Target, an SgcJ/EcaC family oxidoreductase from Pseudonocardia sp. (possibly one domain of it): MVQADSGIRTEIDQVNRRFEEALEQGDAAAVGSVYTDDAVLLPPNGPMTNGRDAITKYWQGVMDMGLRGIELRTLSFVQDGDDAAHEIGTASLAIKPEGGEPMTDSVKYVVLWRREAAGEWRLAVDIWNGAG

Starting binder, a nanobody numbered sequentially along its chain: QVKLEESGGGLVQAGRSLRLSCAASEHFIYMYAMGWFRQAPGKERESVAVINLRDGSTSYADSVKGRFTISRDNAKKTLYLQMNSLKPEDTAVYYCAAAHDPDYNFDSWGQGTQVTVSS

This is the structural model for those sequences.
Amino acid sequence: MVQADSGIRTEIDQVNRRFEEALEQGDAAAVGSVYTDDAVLLPPNGPMTNGRDAITKYWQGVMDMGLRGIELRTLSFVQDGDDAAHEIGTASLAIKPEGGEPMTDSVKYVVLWRREAAGEWRLAVDIWNGAG
Amino acid sequence: QVKLEESGGGLVQAGRSLRLSCAASEHFIYMYAMGWFRQAPGKERESVAVINLRDGSTSYADSVKGRFTISRDNAKKTLYLQMNSLKPEDTAVYYCAAAHDPDYNFDSWGQGTQVTVSS
């Protein structure tokens, strides 16, 4: 039996599970679909990536380089308004580089969430860097 | 910013070989390209060898083709430059660099390692 969580946190958790599943399946379009149309991605040490189409290409690129899976763990979630929230979390990345052994990496992240006009919550800003 | 740390430089006789290493602080999945550059005293920094990390293709300066080989070890996050048949003209500080965009705008640089080739 699934424990019901109230309101927005349950919806956010479901979106995060869809992100994880899509990435594990290698489906960059599905990964991109969790972002708003005008979302901004801020990966470590690289340029900002603007818009869902570019973000989809970004995730395809890192999967092509060996990213095989991601496990997200929400540490805090705060609703900032009717249509806005922020999440702080950590992620474990499963990586199999070409010609190398499987490995993992750990990152910490902030996601700014927006509720769109149709009521769906999507990632509007996504930034991460190494956990240490 | 990615930390890049070169090693393996030193003094070597002409005709001999040397292998440079560059350790990166992040996984190569975030990068598009890495390369080796060099700067001799009083000269401009020049590209020596570049590798596209996505498809493995390489390019070399004409002066080093057939003698130098760029390679990488993804698991160790390490870039290599094998330098064979060294000449005094190869004397320079060698720098490792990384690019995080597809246009190869190199945005991260190491401190450099000195290679001195004596007659």
């Amino acid at each position: 039996m699934v424990q019901a969580d109230s309101g927005i946190r349950t919806e956010i958790d479901q979106v995060n599970r869809r992100f994880e599943e899509a990435l594990e399946q290698g489906d960059a379009a599905a990964v991109g679909s969790v972002y708003t149309d005008d979302a901004v991605l801020l990966p470590p040490n690289g340029p900002m990536t603007n818009g869902r189409d570019a973000i989809t290409k970004y995730w395809q690129g890192v999967m092509d380089m060996g990213l095989r899976g991601i496990e997200l763990r929400t540490l805090s979630f705060v609703q900032d308004g009717d249509d806005a929230a922020h999440e702080i979390g950590t992620a474990s990345l499963a990586i199999k580089p070409e010609g190398g052994e499987p490995m993992t990496d750990s990152v910490k992240y902030v996601v700014l969430w927006r509720r769109e006009a149709a009521g769906e919550w999507r990632l509007a800003v996504d930034i991460w860097n190494g956990a240490g | 910013q990615v930390k890049l740390e070169e090693s393996g430089g030193g003094l070597v006789q002409a005709g001999r070989s040397l292998r440079l290493s560059c350790a990166a602080s992040e996984h190569f999945i975030y990068m598009y390209a890495m390369g080796w550059f060099r700067q001799a005293p009083g000269k401009e920094r020049e590209s020596v060898a570049v590798i596209n990390l996505r498809d493995g293709s390489t390019s070399y300066a004409d002066s080093v083709k057939g003698r130098f080989t760029i390679s990488r070890d993804n698991a160790k996050k390490t870039l290599y430059l094998q330098m064979n048949s060294l000449k005094p003209e190869d004397t320079a500080v060698y720098y490792c660099a990384a690019a995080h965009d597809p246009d190869y705008n190199f945005d991260s640089w190491g401190q450099g390692t000195q290679v001195t080739v004596s007659s």

Every structure here is predicted, and each verdict on binding is computed from the modelled interface, not measured.

## R54K, D101I, D107A

This design changes three binder residues: Arg54 in CDR2 becomes lysine, while Asp101 and Asp107 in CDR3 become isoleucine and alanine. The starting binder, which is the working design here, has no pose reliable enough to say what any of them touches. My guess is that the trio weakens binding, so the starting binder stays. The new model is no clearer. Lysine keeps arginine's positive charge, while the other two substitutions each remove a negative one, but no contact shows which change matters.

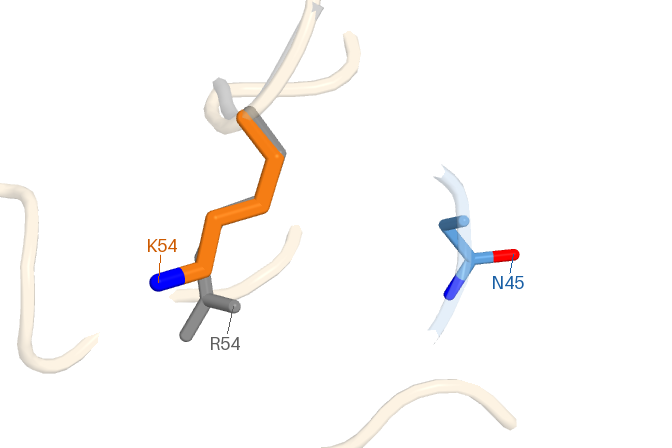
Close-up of R54K near target residue Asn45, with the old side chain gray, the new one orange and the target blue; the old binder is laid onto the new pose. Dashes in these pictures mark polar contacts in a single prediction; the text counts only contacts that most of the models share.

## F28L

A single change is made to the binder: F28L, in CDR1. The aromatic Phe28 gives way to leucine, which is also greasy but smaller and has no ring. What Phe28 touches in the working design can't be read with any confidence. The predicted outcome for binding is a decline, and the substitution is dropped. Leu28 has no trustworthy contacts either. The loss of the aromatic ring may be the cause, though the model can't confirm it.

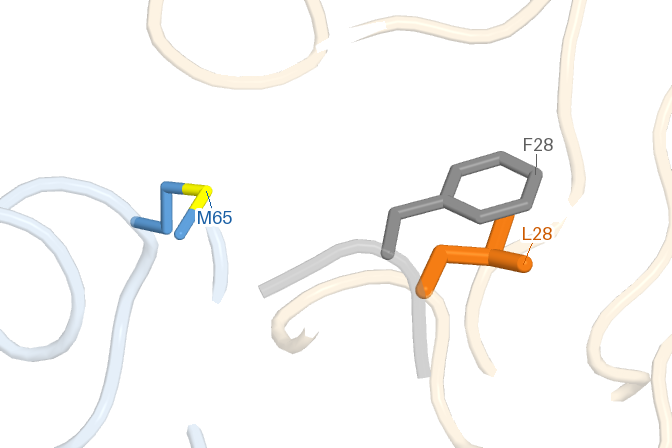
Close-up of F28L, with target residue Met65 drawn.

## Y30V

Tyr30, also in CDR1, becomes valine. This swaps a large aromatic side chain with a hydroxyl group for a small, purely greasy one. As before, the working design gives no dependable view of the old residue's partners. The binder carrying Y30V is predicted to underperform the working design, which remains unchanged. Val30 can't be placed reliably against the target. Valine has neither the ring nor the polar group of tyrosine, and losing either could plausibly hurt.

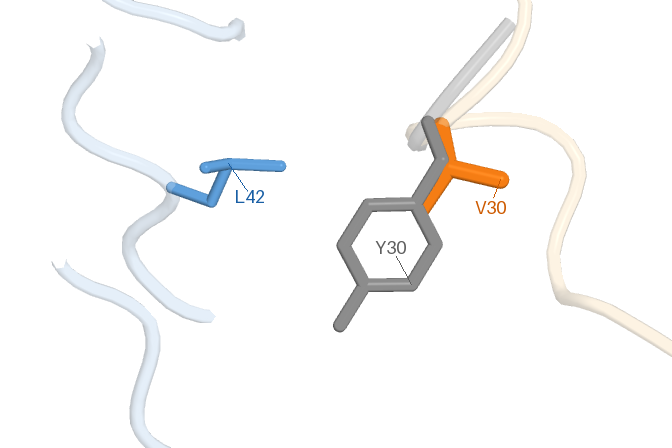
Close-up of Y30V, with target residue Leu42 drawn and the old binder laid onto the new pose.

## R54I

Here Arg54 in CDR2 is changed alone, to isoleucine. A long, positively charged side chain becomes a compact, greasy one. The contacts of Arg54 are still uncertain in the working design. My guess is that R54I weakens binding, and arginine is kept. The model of Ile54 is too unsure to supply contacts. Because nothing else changes, the predicted loss belongs to this position, and the missing charge or the missing length could account for it.

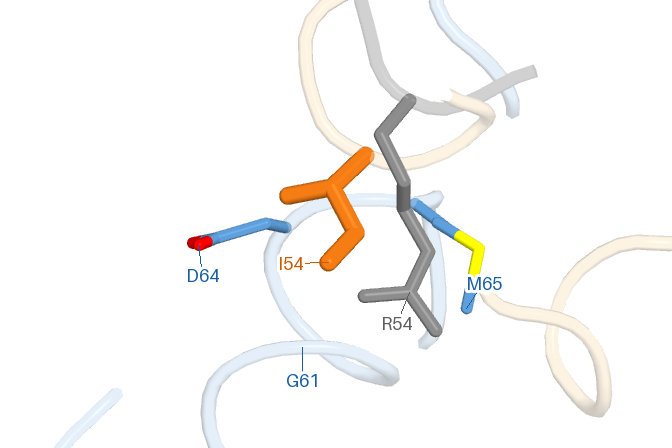
Close-up of R54I, with target residues Gly61, Asp64 and Met65 drawn.

## F28Y, I29L, R54Y

Three substitutions are made to the binder. In CDR1, F28Y adds a hydroxyl to the aromatic ring and I29L changes one greasy side chain for another of the same size but different shape. In CDR2, R54Y replaces a charged side chain with an aromatic one. None of the old residues has a contact that can be trusted. The predicted outcome for binding is a decline, and the working design stands. The new residues are equally hard to place, so the loss can't be divided among them.

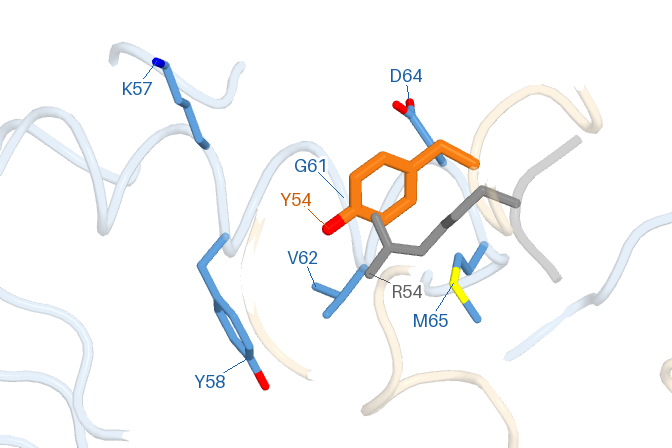
Close-up of R54Y, with target residues Lys57, Tyr58, Gly61, Val62, Asp64 and Met65 drawn.

## F28L, Y30F, D107G

This design brings back F28L and adds Y30F in CDR1 and D107G in CDR3. Y30F is the subtle one, since phenylalanine keeps tyrosine's ring and loses only the hydroxyl. D107G removes a charged side chain altogether. The old residues' partners remain unclear. The binder carrying all three is predicted to underperform the working design, so none is carried forward. No new contact can be relied on. F28L is also predicted to be harmful by itself, so this result says little about Y30F or D107G.

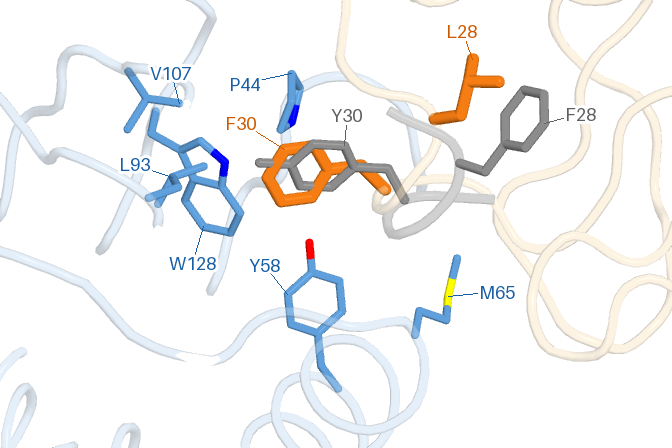
Close-up of Y30F and F28L, with target residues Pro44, Tyr58, Met65, Leu93, Val107 and Trp128 drawn.

## R54Q

Arg54 is changed alone again, this time to glutamine, which is polar and fairly long but uncharged. The working design still offers no firm reading of what the arginine meets. My guess is that R54Q weakens binding, and Arg54 stays. Gln54 can't be positioned with confidence. Since greasy isoleucine and polar glutamine both lose out here as single substitutions, arginine's positive charge is a reasonable suspect, although no contact shows it at work.

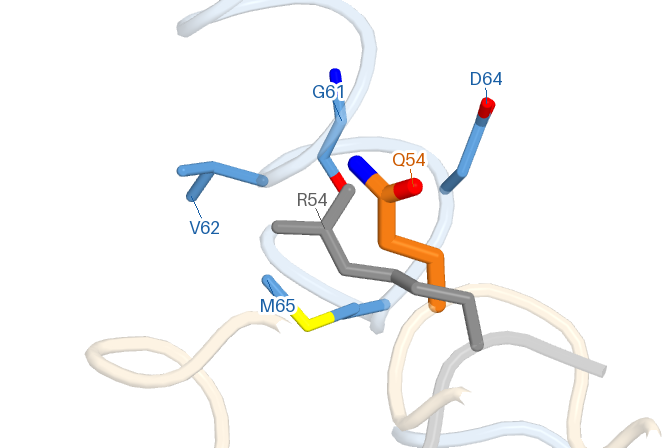
Close-up of R54Q, with target residues Gly61, Val62, Asp64 and Met65 drawn.

## Y30H, L53G, D107N

Three changes are made to the binder. Y30H puts a smaller, more polar ring in CDR1, L53G strips a greasy side chain from CDR2, and D107N trades an acid for a neutral residue of similar size in CDR3. What the originals touch is not known. The predicted outcome for binding is a decline, and the working design is kept. The model doesn't settle where the new residues sit, so the contacts offer no explanation, and the three effects can't be separated.

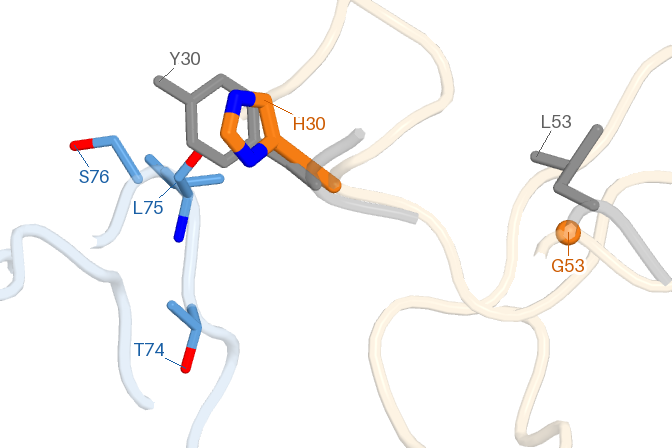
Close-up of Y30H and L53G, with target residues Thr74, Leu75 and Ser76 drawn and the old binder laid onto the new pose.

## Y30R

Tyr30 alone becomes arginine, a long side chain with a positive charge and no aromatic ring. Its surroundings in the working design are still unresolved. The binder carrying Y30R is predicted to underperform the working design, and tyrosine is retained. Arg30 has no dependable partner in the model. Valine is predicted to fail here as well. The two replacements differ in size and charge but both lack a ring, which hints that aromaticity counts at this position.

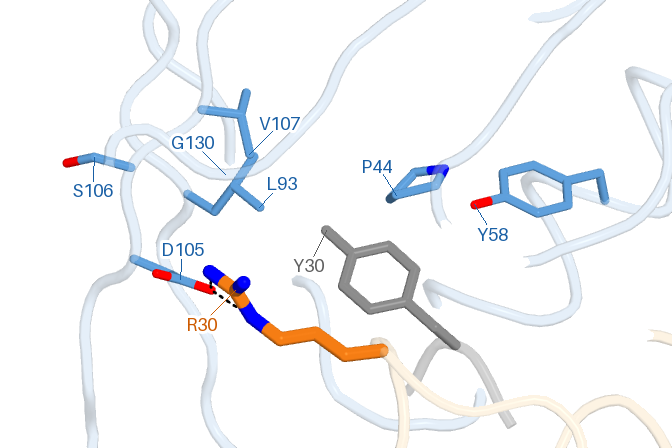
Close-up of Y30R, with target residues Pro44, Tyr58, Leu93, Asp105, Ser106, Val107 and Gly130 drawn.

## I29V, L53R, D107S

This design trims Ile29 to the slightly smaller valine in CDR1, replaces greasy Leu53 with charged arginine in CDR2, and turns Asp107 into a small, neutral serine in CDR3. None of the three original residues has a contact that can be read. My guess is that the set weakens binding, so the starting binder remains the working design. The new side chains have no reliable placement either, and nothing in the model explains the decline or singles out one substitution.

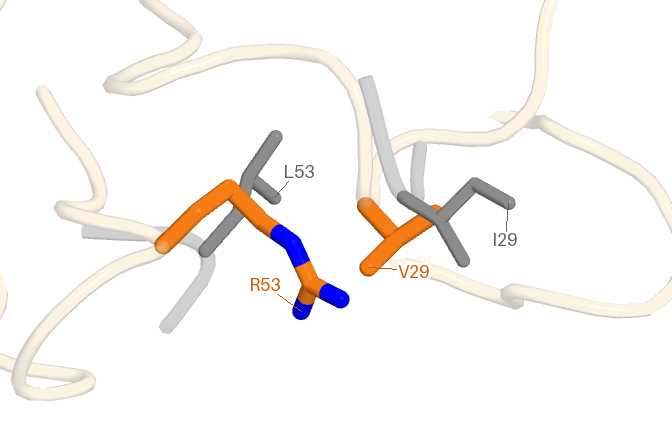
Close-up of I29V and L53R, with no target residue close enough to be drawn and the old binder laid onto the new pose.

## D55S, A99S, H100Y

Three changes are made to the binder: D55S in CDR2, and A99S and H100Y side by side in CDR3. The first removes a negative charge, the second adds a small hydroxyl, and the third exchanges histidine for a larger aromatic residue. The old residues have no trustworthy contacts. The predicted outcome for binding is a large improvement, and all three substitutions are carried forward. Tyr100 now lies against the target's Asn45, in a loop, while Ser55 and Ser99 hold no lasting contact. Tyrosine's extra size may help it reach that loop, but the three changes arrive together and the gain can't be assigned to one.

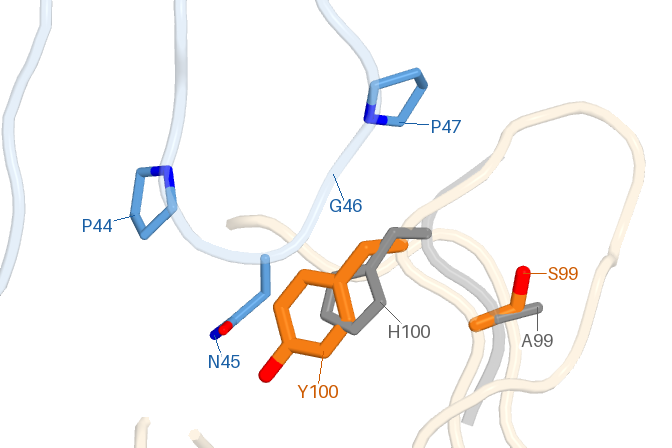
Close-up of H100Y and A99S, with target residues Pro44, Asn45, Gly46 and Pro47 drawn.

## F28W

Phe28 in CDR1 becomes tryptophan, the largest aromatic side chain. In the new working design Phe28 only grazes Met65, which sits on a target helix. The binder carrying F28W is predicted to outperform the working design, and it takes over that role. Trp28 packs against Met65 in earnest. Nearby, the binder's His27 gains packing on the target's Met103, and Ile29 gains packing on Leu67. The broader aromatic surface probably suits greasy Met65 better, which also fits the predicted loss with the smaller leucine.

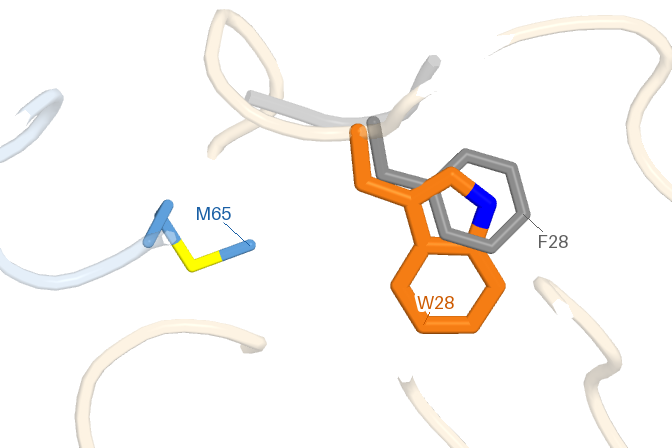
Close-up of F28W, with target residue Met65 drawn.

## P102E, Y104R, D107S

All three substitutions fall in CDR3. P102E brings in a negative charge, Y104R swaps an aromatic ring for a positive charge, and D107S removes an acid. Beforehand, Pro102 makes slight contact with the target's Pro47, Tyr104 has no stable partner, and Asp107 just brushes Asn45. My guess is that the set strengthens binding, and all three are carried forward. Glu102 now forms a salt bridge with Lys57 on a target helix. Arg104 still finds no stable partner, and Ser107 touches Asn45 as lightly as the aspartate did. The pairing of opposite charges is the likeliest source of the gain, though the design doesn't isolate it.

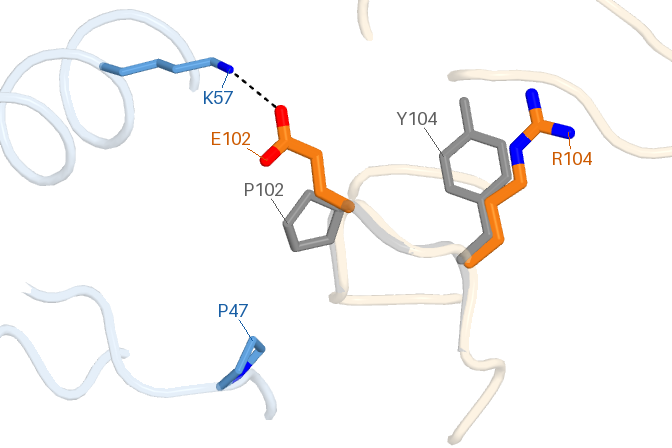
Close-up of P102E and Y104R, with target residues Pro47 and Lys57 drawn.

## I29Y, L53M, Y100M

Three changes are made to the binder, one in each CDR. Ile29 packs among the target's Val62, Met65, Leu67 and Ile95, Leu53 also packs on Met65, and Tyr100 rests on Asn45. Tyrosine, methionine and methionine replace them in turn. The predicted outcome for binding is a steep decline, and the working design keeps its original residues. The model no longer gives a pose worth reading. Tyrosine's bulk and polar hydroxyl may sit poorly where isoleucine met greasy neighbors, but the other two changes could share the blame.

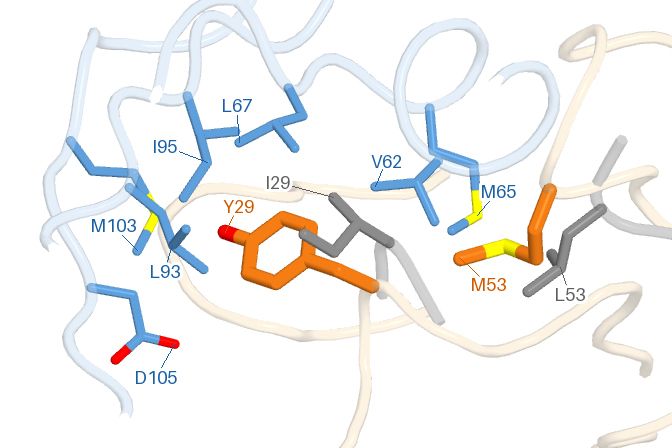
Close-up of I29Y and L53M, with target residues Val62, Met65, Leu67, Leu93, Ile95, Met103 and Asp105 drawn.

## E102Y

Glu102 in CDR3 is changed alone, to tyrosine. In the working design this glutamate forms the salt bridge with the target's Lys57. Tyrosine is larger and aromatic, and it carries no negative charge. The binder with E102Y is predicted to fall far short of the working design, so the glutamate stays. Tyr102 makes no lasting contact with the target. With nothing else altered, the large predicted loss most likely reflects the missing charge opposite Lys57.

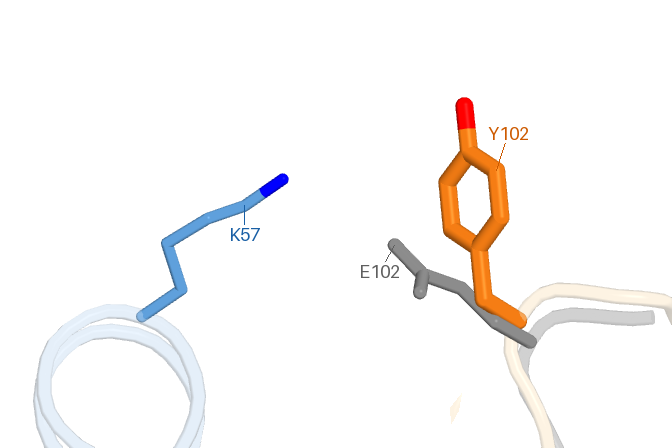
Close-up of E102Y, with target residue Lys57 drawn.

## M31V, L53I, D101I

This design places a branched, greasy residue at three positions. In the working design Met31 in CDR1 lightly touches the target's Met65, Leu53 in CDR2 packs on that same methionine, and Asp101 in CDR3 packs against Pro47. My guess is that the combination weakens binding severely, and it is set aside. No reliable contacts remain to compare. Isoleucine is as greasy as leucine, so polarity doesn't explain any harm from L53I; D101I does remove a charge, but the design can't show which substitution does the damage.

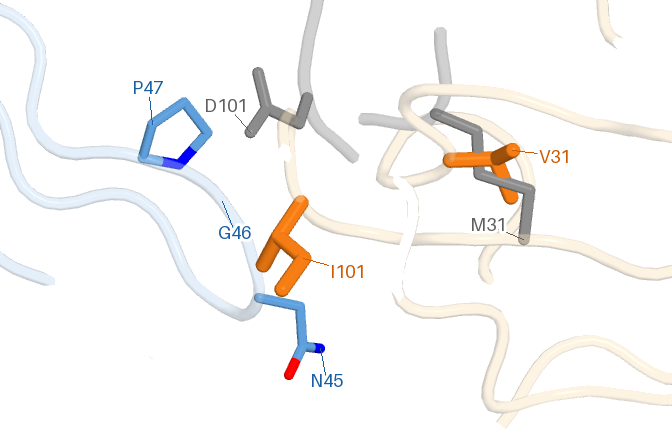
Close-up of D101I and M31V, with target residues Asn45, Gly46 and Pro47 drawn.

## I29P, D101E, S107G

Three changes are made to the binder: I29P in CDR1, with D101E and S107G in CDR3. Ile29 still packs among Val62, Met65, Leu67 and Ile95, Asp101 leans on Pro47, and Ser107 barely meets Asn45. The new residues are a smaller ring, a longer acid and a residue with no side chain. The predicted outcome for binding is a steep decline, and none is kept. The pose becomes too uncertain to interpret. Proline offers less greasy surface than isoleucine, which may contribute, but the effects remain entangled.

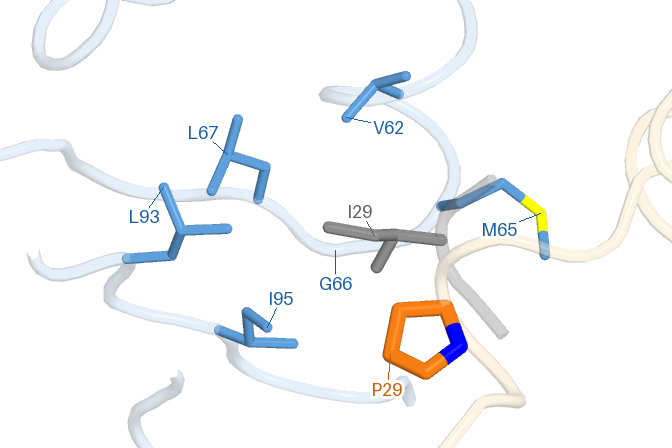
Close-up of I29P, with target residues Val62, Met65, Gly66, Leu67, Leu93 and Ile95 drawn and the variant laid onto the earlier design's pose.

## The final design

The best design by prediction is the one that gained P102E, Y104R and D107S on top of F28W, D55S, A99S and H100Y. It is predicted to be far better than the starting binder, with a confidently modelled interface.

Final binder: QVKLEESGGGLVQAGRSLRLSCAASEHWIYMYAMGWFRQAPGKERESVAVINLRSGSTSYADSVKGRFTISRDNAKKTLYLQMNSLKPEDTAVYYCAASYDEDRNFSSWGQGTQVTVSS

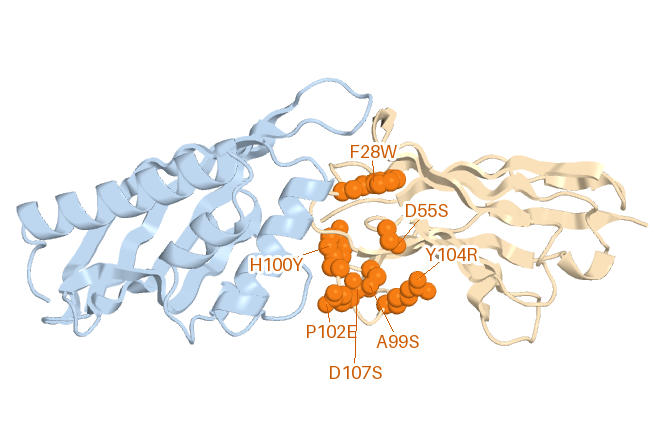
The whole final complex, with the target pale blue, the binder pale orange and the side chains that differ from the start shown as orange spheres.

## What this target wants from a binder

The predictions favor a greasy CDR1 and CDR2 surface against the target's Val62, Met65, Leu67 and Ile95. Ile29 meets all four, and Leu53 packs on Met65. Every replacement tried at either position comes with a predicted loss, but always alongside other changes, so keeping both is sensible rather than proven. At position 28 the evidence is cleaner: tryptophan is favored over phenylalanine, and leucine is disfavored.

Position 30 favors tyrosine, which packs on the target's Pro44 and Trp128 and hydrogen-bonds to Trp128. Valine and arginine each lose there alone. Position 54 favors arginine, which packs on Gly61 and Met65; isoleucine and glutamine each lose there alone. His27, never varied, packs on Ile95, Met103 and Asp105 and hydrogen-bonds to Asp105, so it is worth preserving.

In CDR3, position 102 wants a negative charge to pair with Lys57, and removing it is predicted to be very costly. Tyr100 on Asn45 and Asp101 on Pro47 also look worth keeping, though their replacements were only tried in combination. Positions 55, 99 and 104 show no steady contact, and position 107 has only a faint one, so the model gives little guidance on their chemistry.

The predictions advise against shrinking the aromatic residues at 28 and 30, giving up the charge at 54 or 102, and disturbing several contact residues at once.